# Tuning a minibinder against a DUF4351 domain-containing protein

A leucine on one of the target's helices sits at the heart of this site, with greasy neighbours on one side and glycines and arginines on the other. The target is a DUF4351 domain-containing protein from Cyanobacteriota, possibly a single domain of it, and the binder is a helical minibinder of 78 residues.

Target sequence: MNLSPAYLQQREEWRQEAKQEGRQEGRQEGQLLLITSLLEGRFGSLDAELSGAVEKIAKFPIAERSQLLLSLGSLSREELLERLRNRE

Starting binder: MSEEELALIELAVALIGEEGKEIFKKLGEEELEEAAEKILELVEEYADSGKLKSKEGMEEFKEKALEILEEALKKKEN

Computed backbone of the complex, before any changes:
Amino acid sequence: MNLSPAYLQQREEWRQEAKQEGRQEGRQEGQLLLITSLLEGRFGSLDAELSGAVEKIAKFPIAERSQLLLSLGSLSREELLERLRNRE
Amino acid sequence: MSEEELALIELAVALIGEEGKEIFKKLGEEELEEAAEKILELVEEYADSGKLKSKEGMEEFKEKALEILEEALKKKEN
């Protein structure tokens, strides 16, 4: 039984939607991995508190996140964690 | 330029360090937008391939992102 042209079109559309969804998920994962790399570069291996900071920083409004991350080299571990606690 | 693109280029600049920050300061709006689009695509590619999960892949990402910024600066200076 041959598949109809309309069905083949719909199947291609579903494939394109799945590709776009995968790219969006990759961007989100990429951001978390980049933030993790920044913290590891500044502080070394991340303990539980710093690992939890990654997700919190990712949820910041963009301007606040950028300002924090661009100034990361001037913050101590405790200053960073204090900012995150005060933000909440 | 979209908020997502701005956030990604600023994140990449922070990851590269001082050399990236110096270039970022010199870019005009047009060159910045072009660089941000390329960095967005780079992030998608490296996340999809799993490269961002390794130290080697992350270093390669940093090198490529810096090259994108340097190319953008050369375009502005011409």

All structures and effects on binding here are computed, not measured. Each variant is built from, and compared with, the current lead, the best design so far.

## E10Q, I39V, A47V and K62R

Where does this variant land relative to the starting design?

Prediction: Below it.

In the starting binder, Glu10 hydrogen-bonds to target Ser66 and Ala47 rests against target Gly26, while binder Ile39 and Lys62 make no steady contact. Valine may crowd the close approach to the glycine, but the variant cannot be placed reliably, and no single change can be blamed.

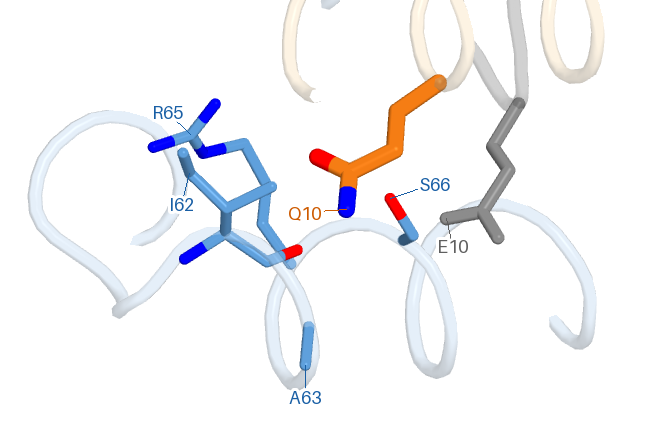
E10Q near target Ile62, Arg65 and Ser66, with the old side chain gray, the new one orange and target residues blue. Only one of the repeated predictions is pictured each time, with dashes for its possible hydrogen bonds; the text goes by what most predictions agree on, which may be fewer bonds.

## L11R

Does L11R make the binder hold more tightly or more loosely?

Prediction: More loosely.

Leu11, on binder helix 1, nestles against target Leu34 and Ile35. With arginine there, no dependable binding arrangement emerges, probably because burying a charge among hydrocarbon side chains is costly.

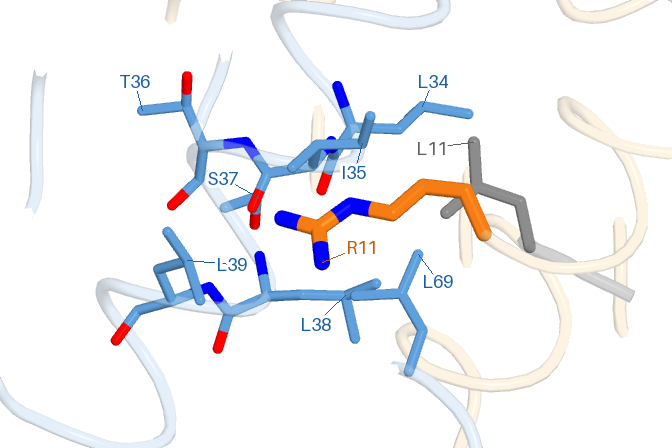
L11R laid onto the earlier design's pose, near target Leu34, Ile35, Leu38 and Leu69.

## L8F

Does L8F sacrifice binding strength?

Prediction: No, strength improves greatly.

Leu8, also on binder helix 1, touches only target Gln31. Phenylalanine keeps that contact and reaches target Arg27 and Leu34, a helical turn to either side. Its broad ring appears to cover surface that leucine leaves open. L8F is carried forward.

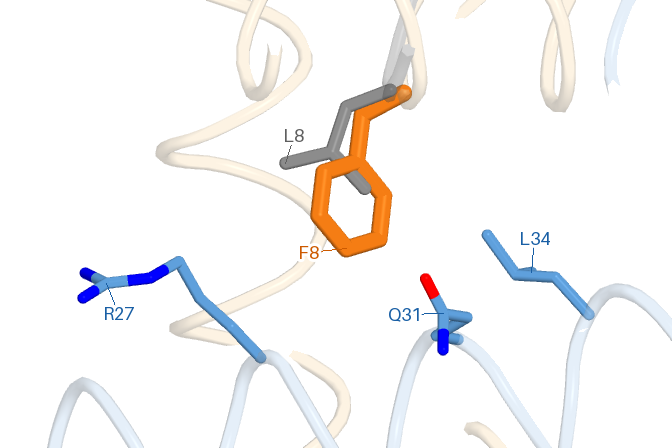
L8F with target Arg27, Gln31 and Leu34.

## E44P, L52Q, K53R and F61S

How do these changes affect binding?

Prediction: Very unfavourably.

In the current lead, Glu44 forms a salt bridge with target Arg27, and Lys53 another with target Glu29. Binder Leu52 and Phe61 both lean on target Leu34. The variant finds no convincing fit. Proline may disrupt helix 3, and the polar glutamine and serine may weaken the hydrophobic cover, though these effects cannot be separated.

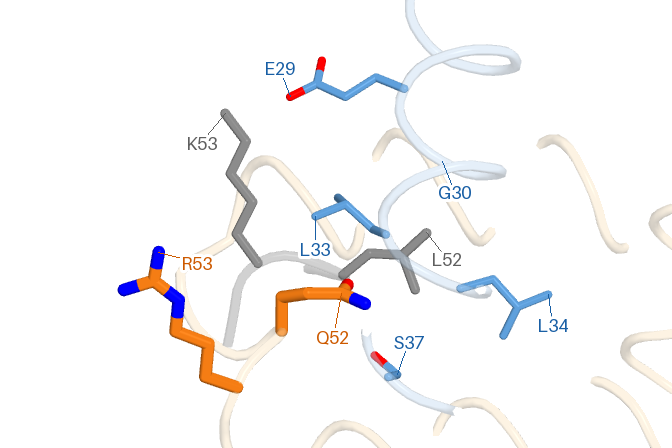
L52Q and K53R with target Glu29, Leu33 and Leu34.

## E4D

Where does E4D land relative to the current lead?

Prediction: On par.

Glu4, early in binder helix 1, lies along target Arg27 and pairs with its charge. The shorter aspartate loses the packing but keeps the salt bridge, suggesting that charge matters more than length here. Glu4 stays.

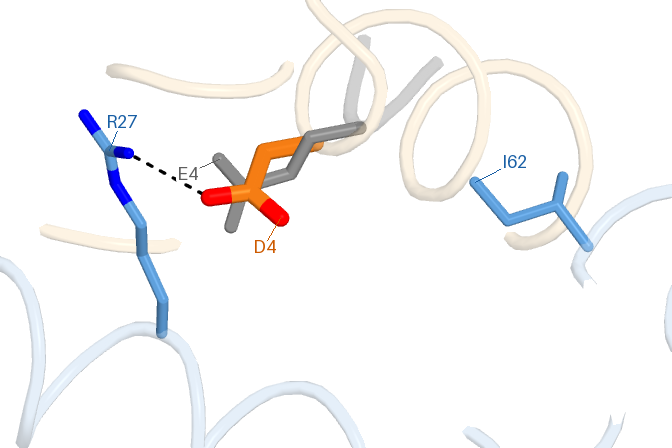
E4D with target Arg27 and Ile62.

## E3H, A14S, L15K and L40P

Is this variant's grip tighter or looser than the current lead's?

Prediction: Much looser.

Binder Glu3 normally touches target Ile62, binder Ala14 and Leu15 meet the patch around target Leu38, and binder Leu40 lies against target Arg27. The variant's placement is uncertain. Lysine facing a greasy patch and proline within helix 3 are both plausible causes.

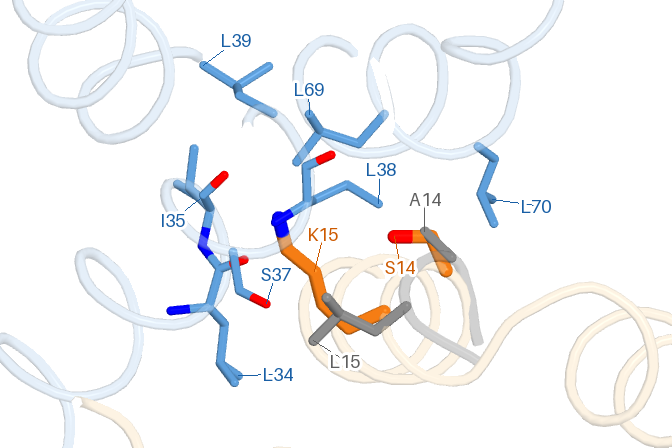
L15K and A14S laid onto the earlier design's pose, near target Leu34, Ser37, Leu38 and Leu70.

## F8Y, L15M, K21S and L52K

Do these changes cost binding strength?

Prediction: Yes, a great deal.

In the current lead, Phe8, Leu15 and Leu52 converge on target Leu34, while binder Lys21 hydrogen-bonds to the backbone of target Leu70. No trustworthy complex emerges for the variant. Bringing a hydroxyl and a charge into the hydrophobic cluster may be responsible, but neither is tested alone.

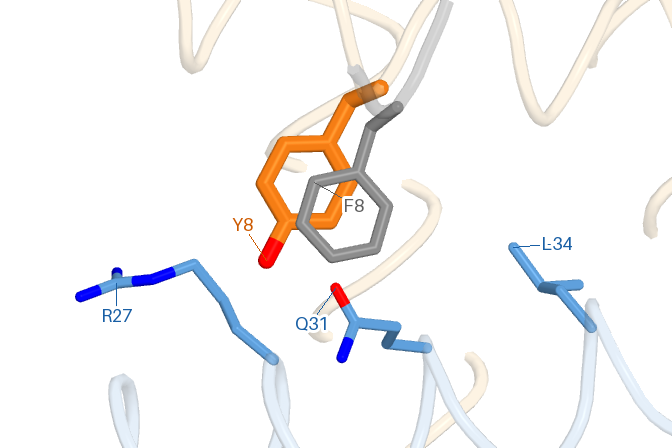
F8Y laid onto the earlier design's pose, near target Arg27, Gln31 and Leu34.

## A7L

What is the effect of A7L on binding?

Prediction: Neutral, with binding essentially unaltered.

Ala7, on binder helix 1, touches target Ile62. Leucine reaches target Gln31 and Arg65 instead, apparently an even trade. The change is not kept.

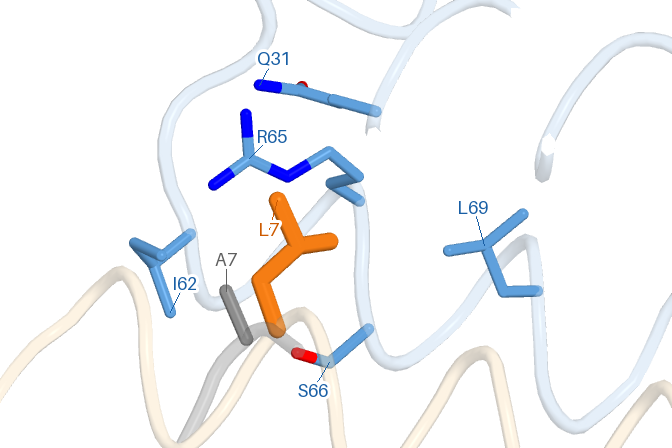
A7L with target Gln31, Ile62 and Arg65.

## V43T

Where does V43T stand against the current lead?

Prediction: Below it.

Val43, on binder helix 3, sits over target Gly30, where the lack of a side chain allows close packing. Threonine has a similar shape and keeps that contact, but its hydroxyl may be poorly satisfied there. Binder Phe8 also loses target Leu34, and binder Glu44 loses its packing against target Arg23, hinting at a wider shift.

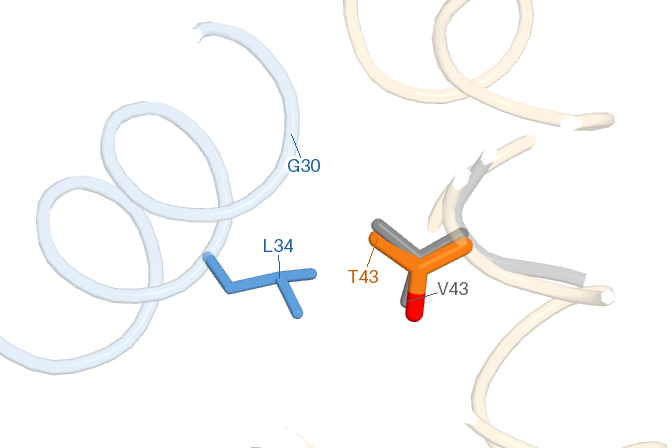
V43T with target Gly30 and Leu34.

## K21I and K53R

Does this pair tighten or loosen binding?

Prediction: Neither; the variant binds about as well.

Isoleucine at position 21, on binder helix 2, gives up lysine's hydrogen bond to the backbone of target Leu70. In the binder's loop, Arg53 does what lysine does, pairing with target Glu29 and resting on Leu33. The hydrogen bond seems dispensable and the basic residues interchangeable. The current lead stands.

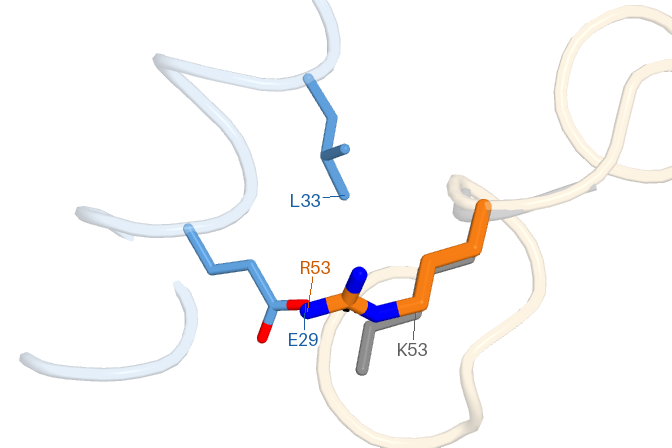
K53R with target Glu29 and Leu33.

## E44D

Does E44D give up binding strength?

Prediction: No, strength is about preserved.

Glu44, on binder helix 3, lies against target Arg23 and Arg27. Aspartate loses this packing but retains the salt bridge to Arg27, while binder Met58 picks up target Leu33. Again, keeping the charge may suffice. Glu44 stays.

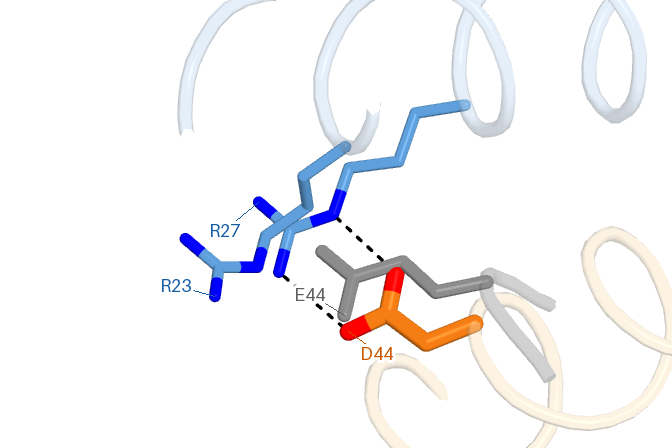
E44D with target Arg23 and Arg27.

## E3L and M58F

How does binding respond to E3L with M58F?

Prediction: It suffers badly.

Binder Glu3 touches target Ile62, and Met58, on binder helix 4, fits against target Leu34 and Ser37. The variant cannot be positioned with confidence. A rigid ring may not fit where flexible methionine does, although E3L could also contribute.

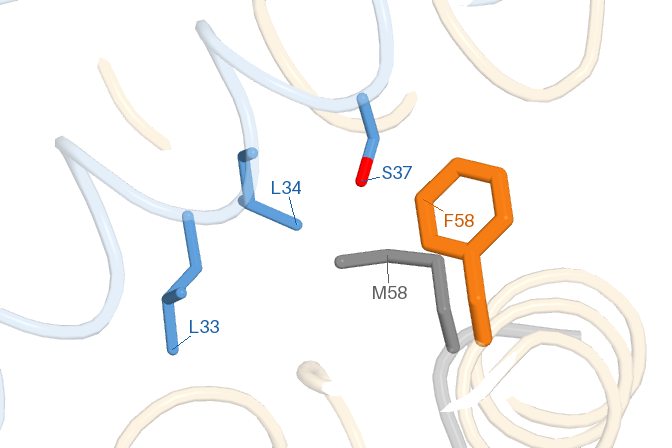
M58F with target Leu33, Leu34 and Ser37.

## A7G and K21I

Where does this pair land relative to the current lead?

Prediction: Far above it.

Binder Gly7 loses alanine's contact with target Ile62, but its backbone hydrogen-bonds to target Arg65, which binder Leu11 now touches too. Binder Ile21 loses lysine's bond to target Leu70 and has no steady partner. Removing the methyl group may let the arginine approach. The earlier neutral variant containing K21I points toward glycine as the cause, without isolating it. Both changes are carried forward.

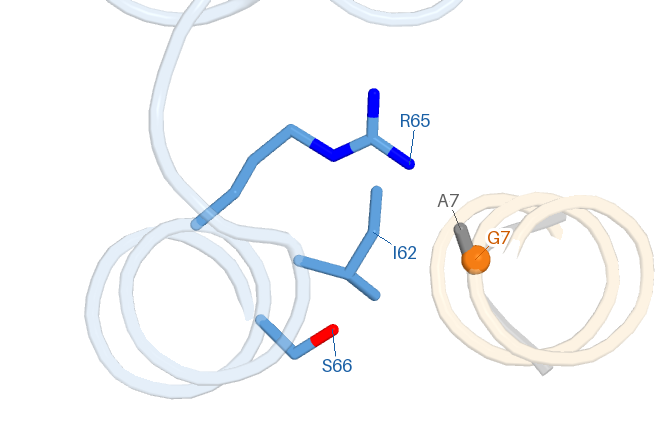
A7G with target Ile62, Arg65 and Ser66.

## G7Q

Does the G7Q variant bind more tightly or more loosely?

Prediction: Far more loosely.

Glutamine touches and hydrogen-bonds to target Gln31 and Arg65, replacing glycine's backbone bond. Binder Leu11 trades target Arg65 for Leu69, and binder Ala14 loses target Leu70. A side chain here may alter how helix 1 seats, so extra contacts need not mean a better interface.

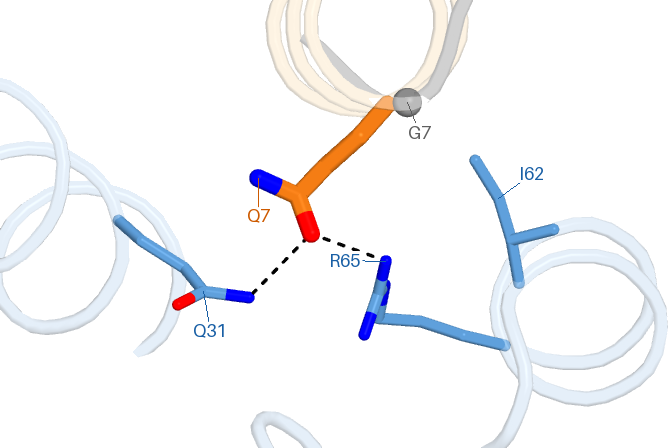
G7Q with target Gln31, Ile62 and Arg65.

## G7A, L15I, I21K and S49N

Is binding strength sacrificed by these changes?

Prediction: Yes, it falls.

Binder Ala7 keeps the backbone bond to target Arg65 and regains Ile62, binder Lys21 recovers target Leu70, and binder position 49 still has no steady contact. Binder Glu44 even gains a salt bridge to target Arg23. However, binder Ile15 misses target Ser37, and binder Phe8 loses target Leu34. Poorer central packing may outweigh the gains, though the responsible change is unclear.

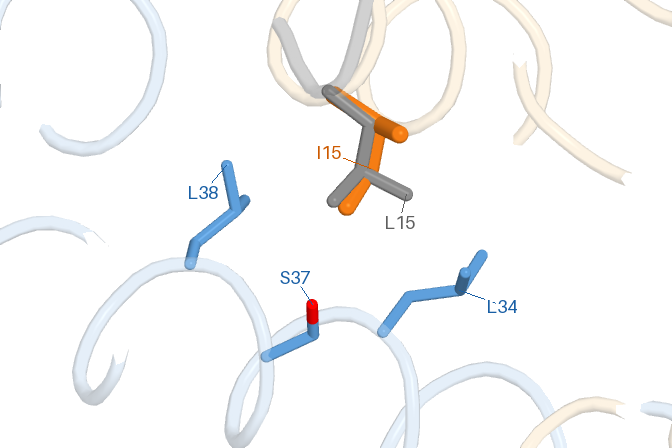
L15I with target Leu34, Ser37 and Leu38.

## E3T

What does E3T do to binding?

Prediction: It leaves binding much the same.

Near the start of binder helix 1, threonine touches target Ile62 just as glutamate does. New contacts appear elsewhere, including binder Leu6 with target Ile62, yet bring no clear benefit. The change is not kept.

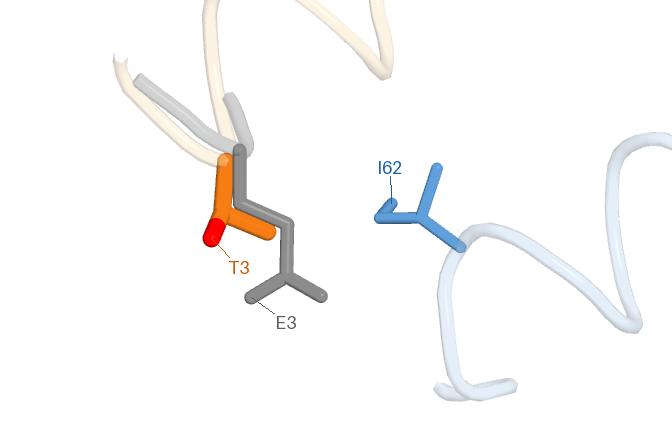
E3T with target Ile62.

## E3M, L11M, E41D and K53R

Where does this variant rank beside the current lead?

Prediction: Above it.

Binder Met11 keeps leucine's contacts with target Leu34 and Arg65 and adds Gln31 and Leu69. On binder helix 3, Asp41 forms a salt bridge with target Arg23, where glutamate has no steady partner. Binder Met3 and Arg53 preserve the existing contacts. Binder Glu10 gains target Leu70, while binder Gly7 loses its bond to target Arg65.

Methionine's flexible reach and the new charge pair are plausible contributors, but neither is isolated. All the changes are carried forward.

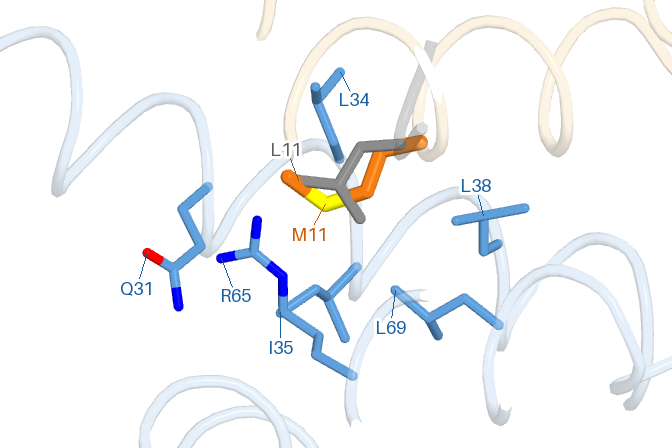
L11M with target Gln31, Leu34, Arg65 and Leu69.

## E10Q and F24Y

Is binding tighter or looser with this pair?

Prediction: Neither; it is about the same.

Binder Gln10 keeps glutamate's hydrogen bond and packing with target Ser66 but loses Leu70, suggesting that the bond needs no charge. Position 24, on binder helix 2, makes no steady contact with either ring. Neither change is kept.

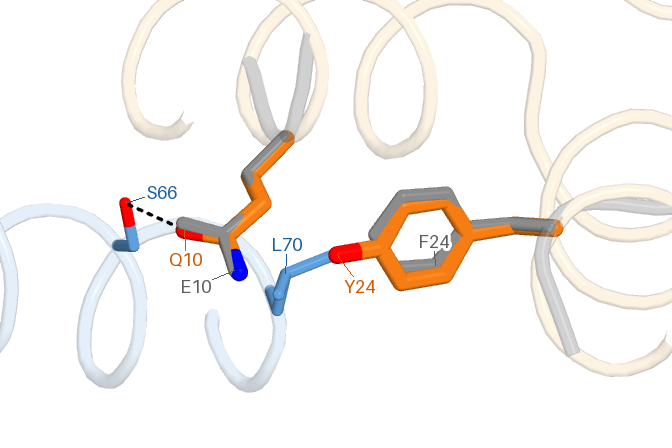
E10Q and F24Y with target Ser66 and Leu70.

## L15A and E44D

Does L15A with E44D sacrifice binding strength?

Prediction: Yes, heavily.

Binder Leu15 spans target Leu34, Ser37 and Leu38, whereas alanine only grazes Leu38. Binder Asp44 holds target Arg27 but loses Arg23, and binder Val43 leaves target Gly30. New contacts elsewhere evidently do not compensate. Since E44D alone is neutral in an earlier lead, the gap at position 15 is the likelier cause, although E44D now also costs a salt bridge.

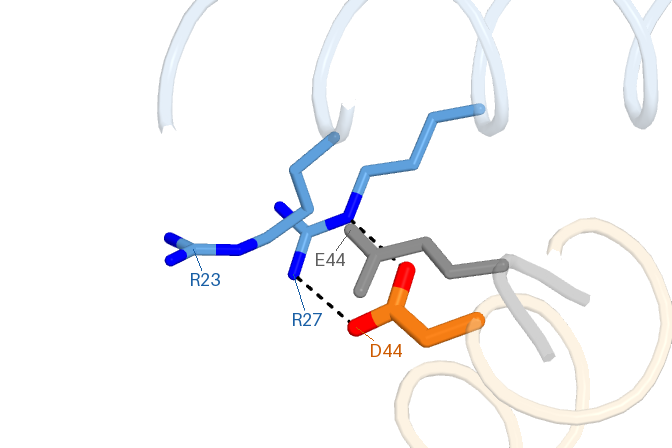
E44D with target Arg23 and Arg27.

## The resulting design

The best design overall is the E3M, L11M, E41D and K53R variant, which inherits L8F, A7G and K21I. It ranks far above the start, and its interface is predicted with confidence.

Final sequence: MSMEELGFIEMAVALIGEEGIEIFKKLGEEELEEAAEKILDLVEEYADSGKLRSKEGMEEFKEKALEILEEALKKKEN

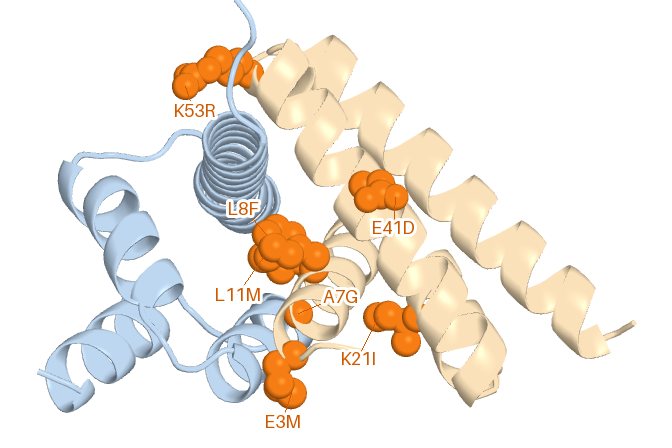
The final complex, with the target pale blue, the binder pale orange and side chains that differ from the start as orange spheres.

## What this target wants

The predictions favour a hydrophobic enclosure of target Leu34, built from binder Phe8, Met11, Leu15, Leu52, Met58 and Phe61. Phenylalanine at position 8 has the clearest support. Position 11 suits a long nonpolar chain, and position 15 appears to need leucine's reach. Where the helices approach closely, the favoured binder has glycine at 7, valine at 43 and alanine at 47.

Around this core, the predictions favour acidic binder residues at 4, 41 and 44 facing target Arg23 and Arg27, a basic residue at 53 facing target Glu29, and a hydrogen-bonding residue at 10 for target Ser66. Several of these tolerate conservative swaps.

The predictions argue against arginine at binder position 11, glutamine at 7 and threonine at 43. Less directly, combined changes warn against shrinking Leu15, putting a ring at 58, adding polar groups to the hydrophobic cluster or placing proline in helix 3.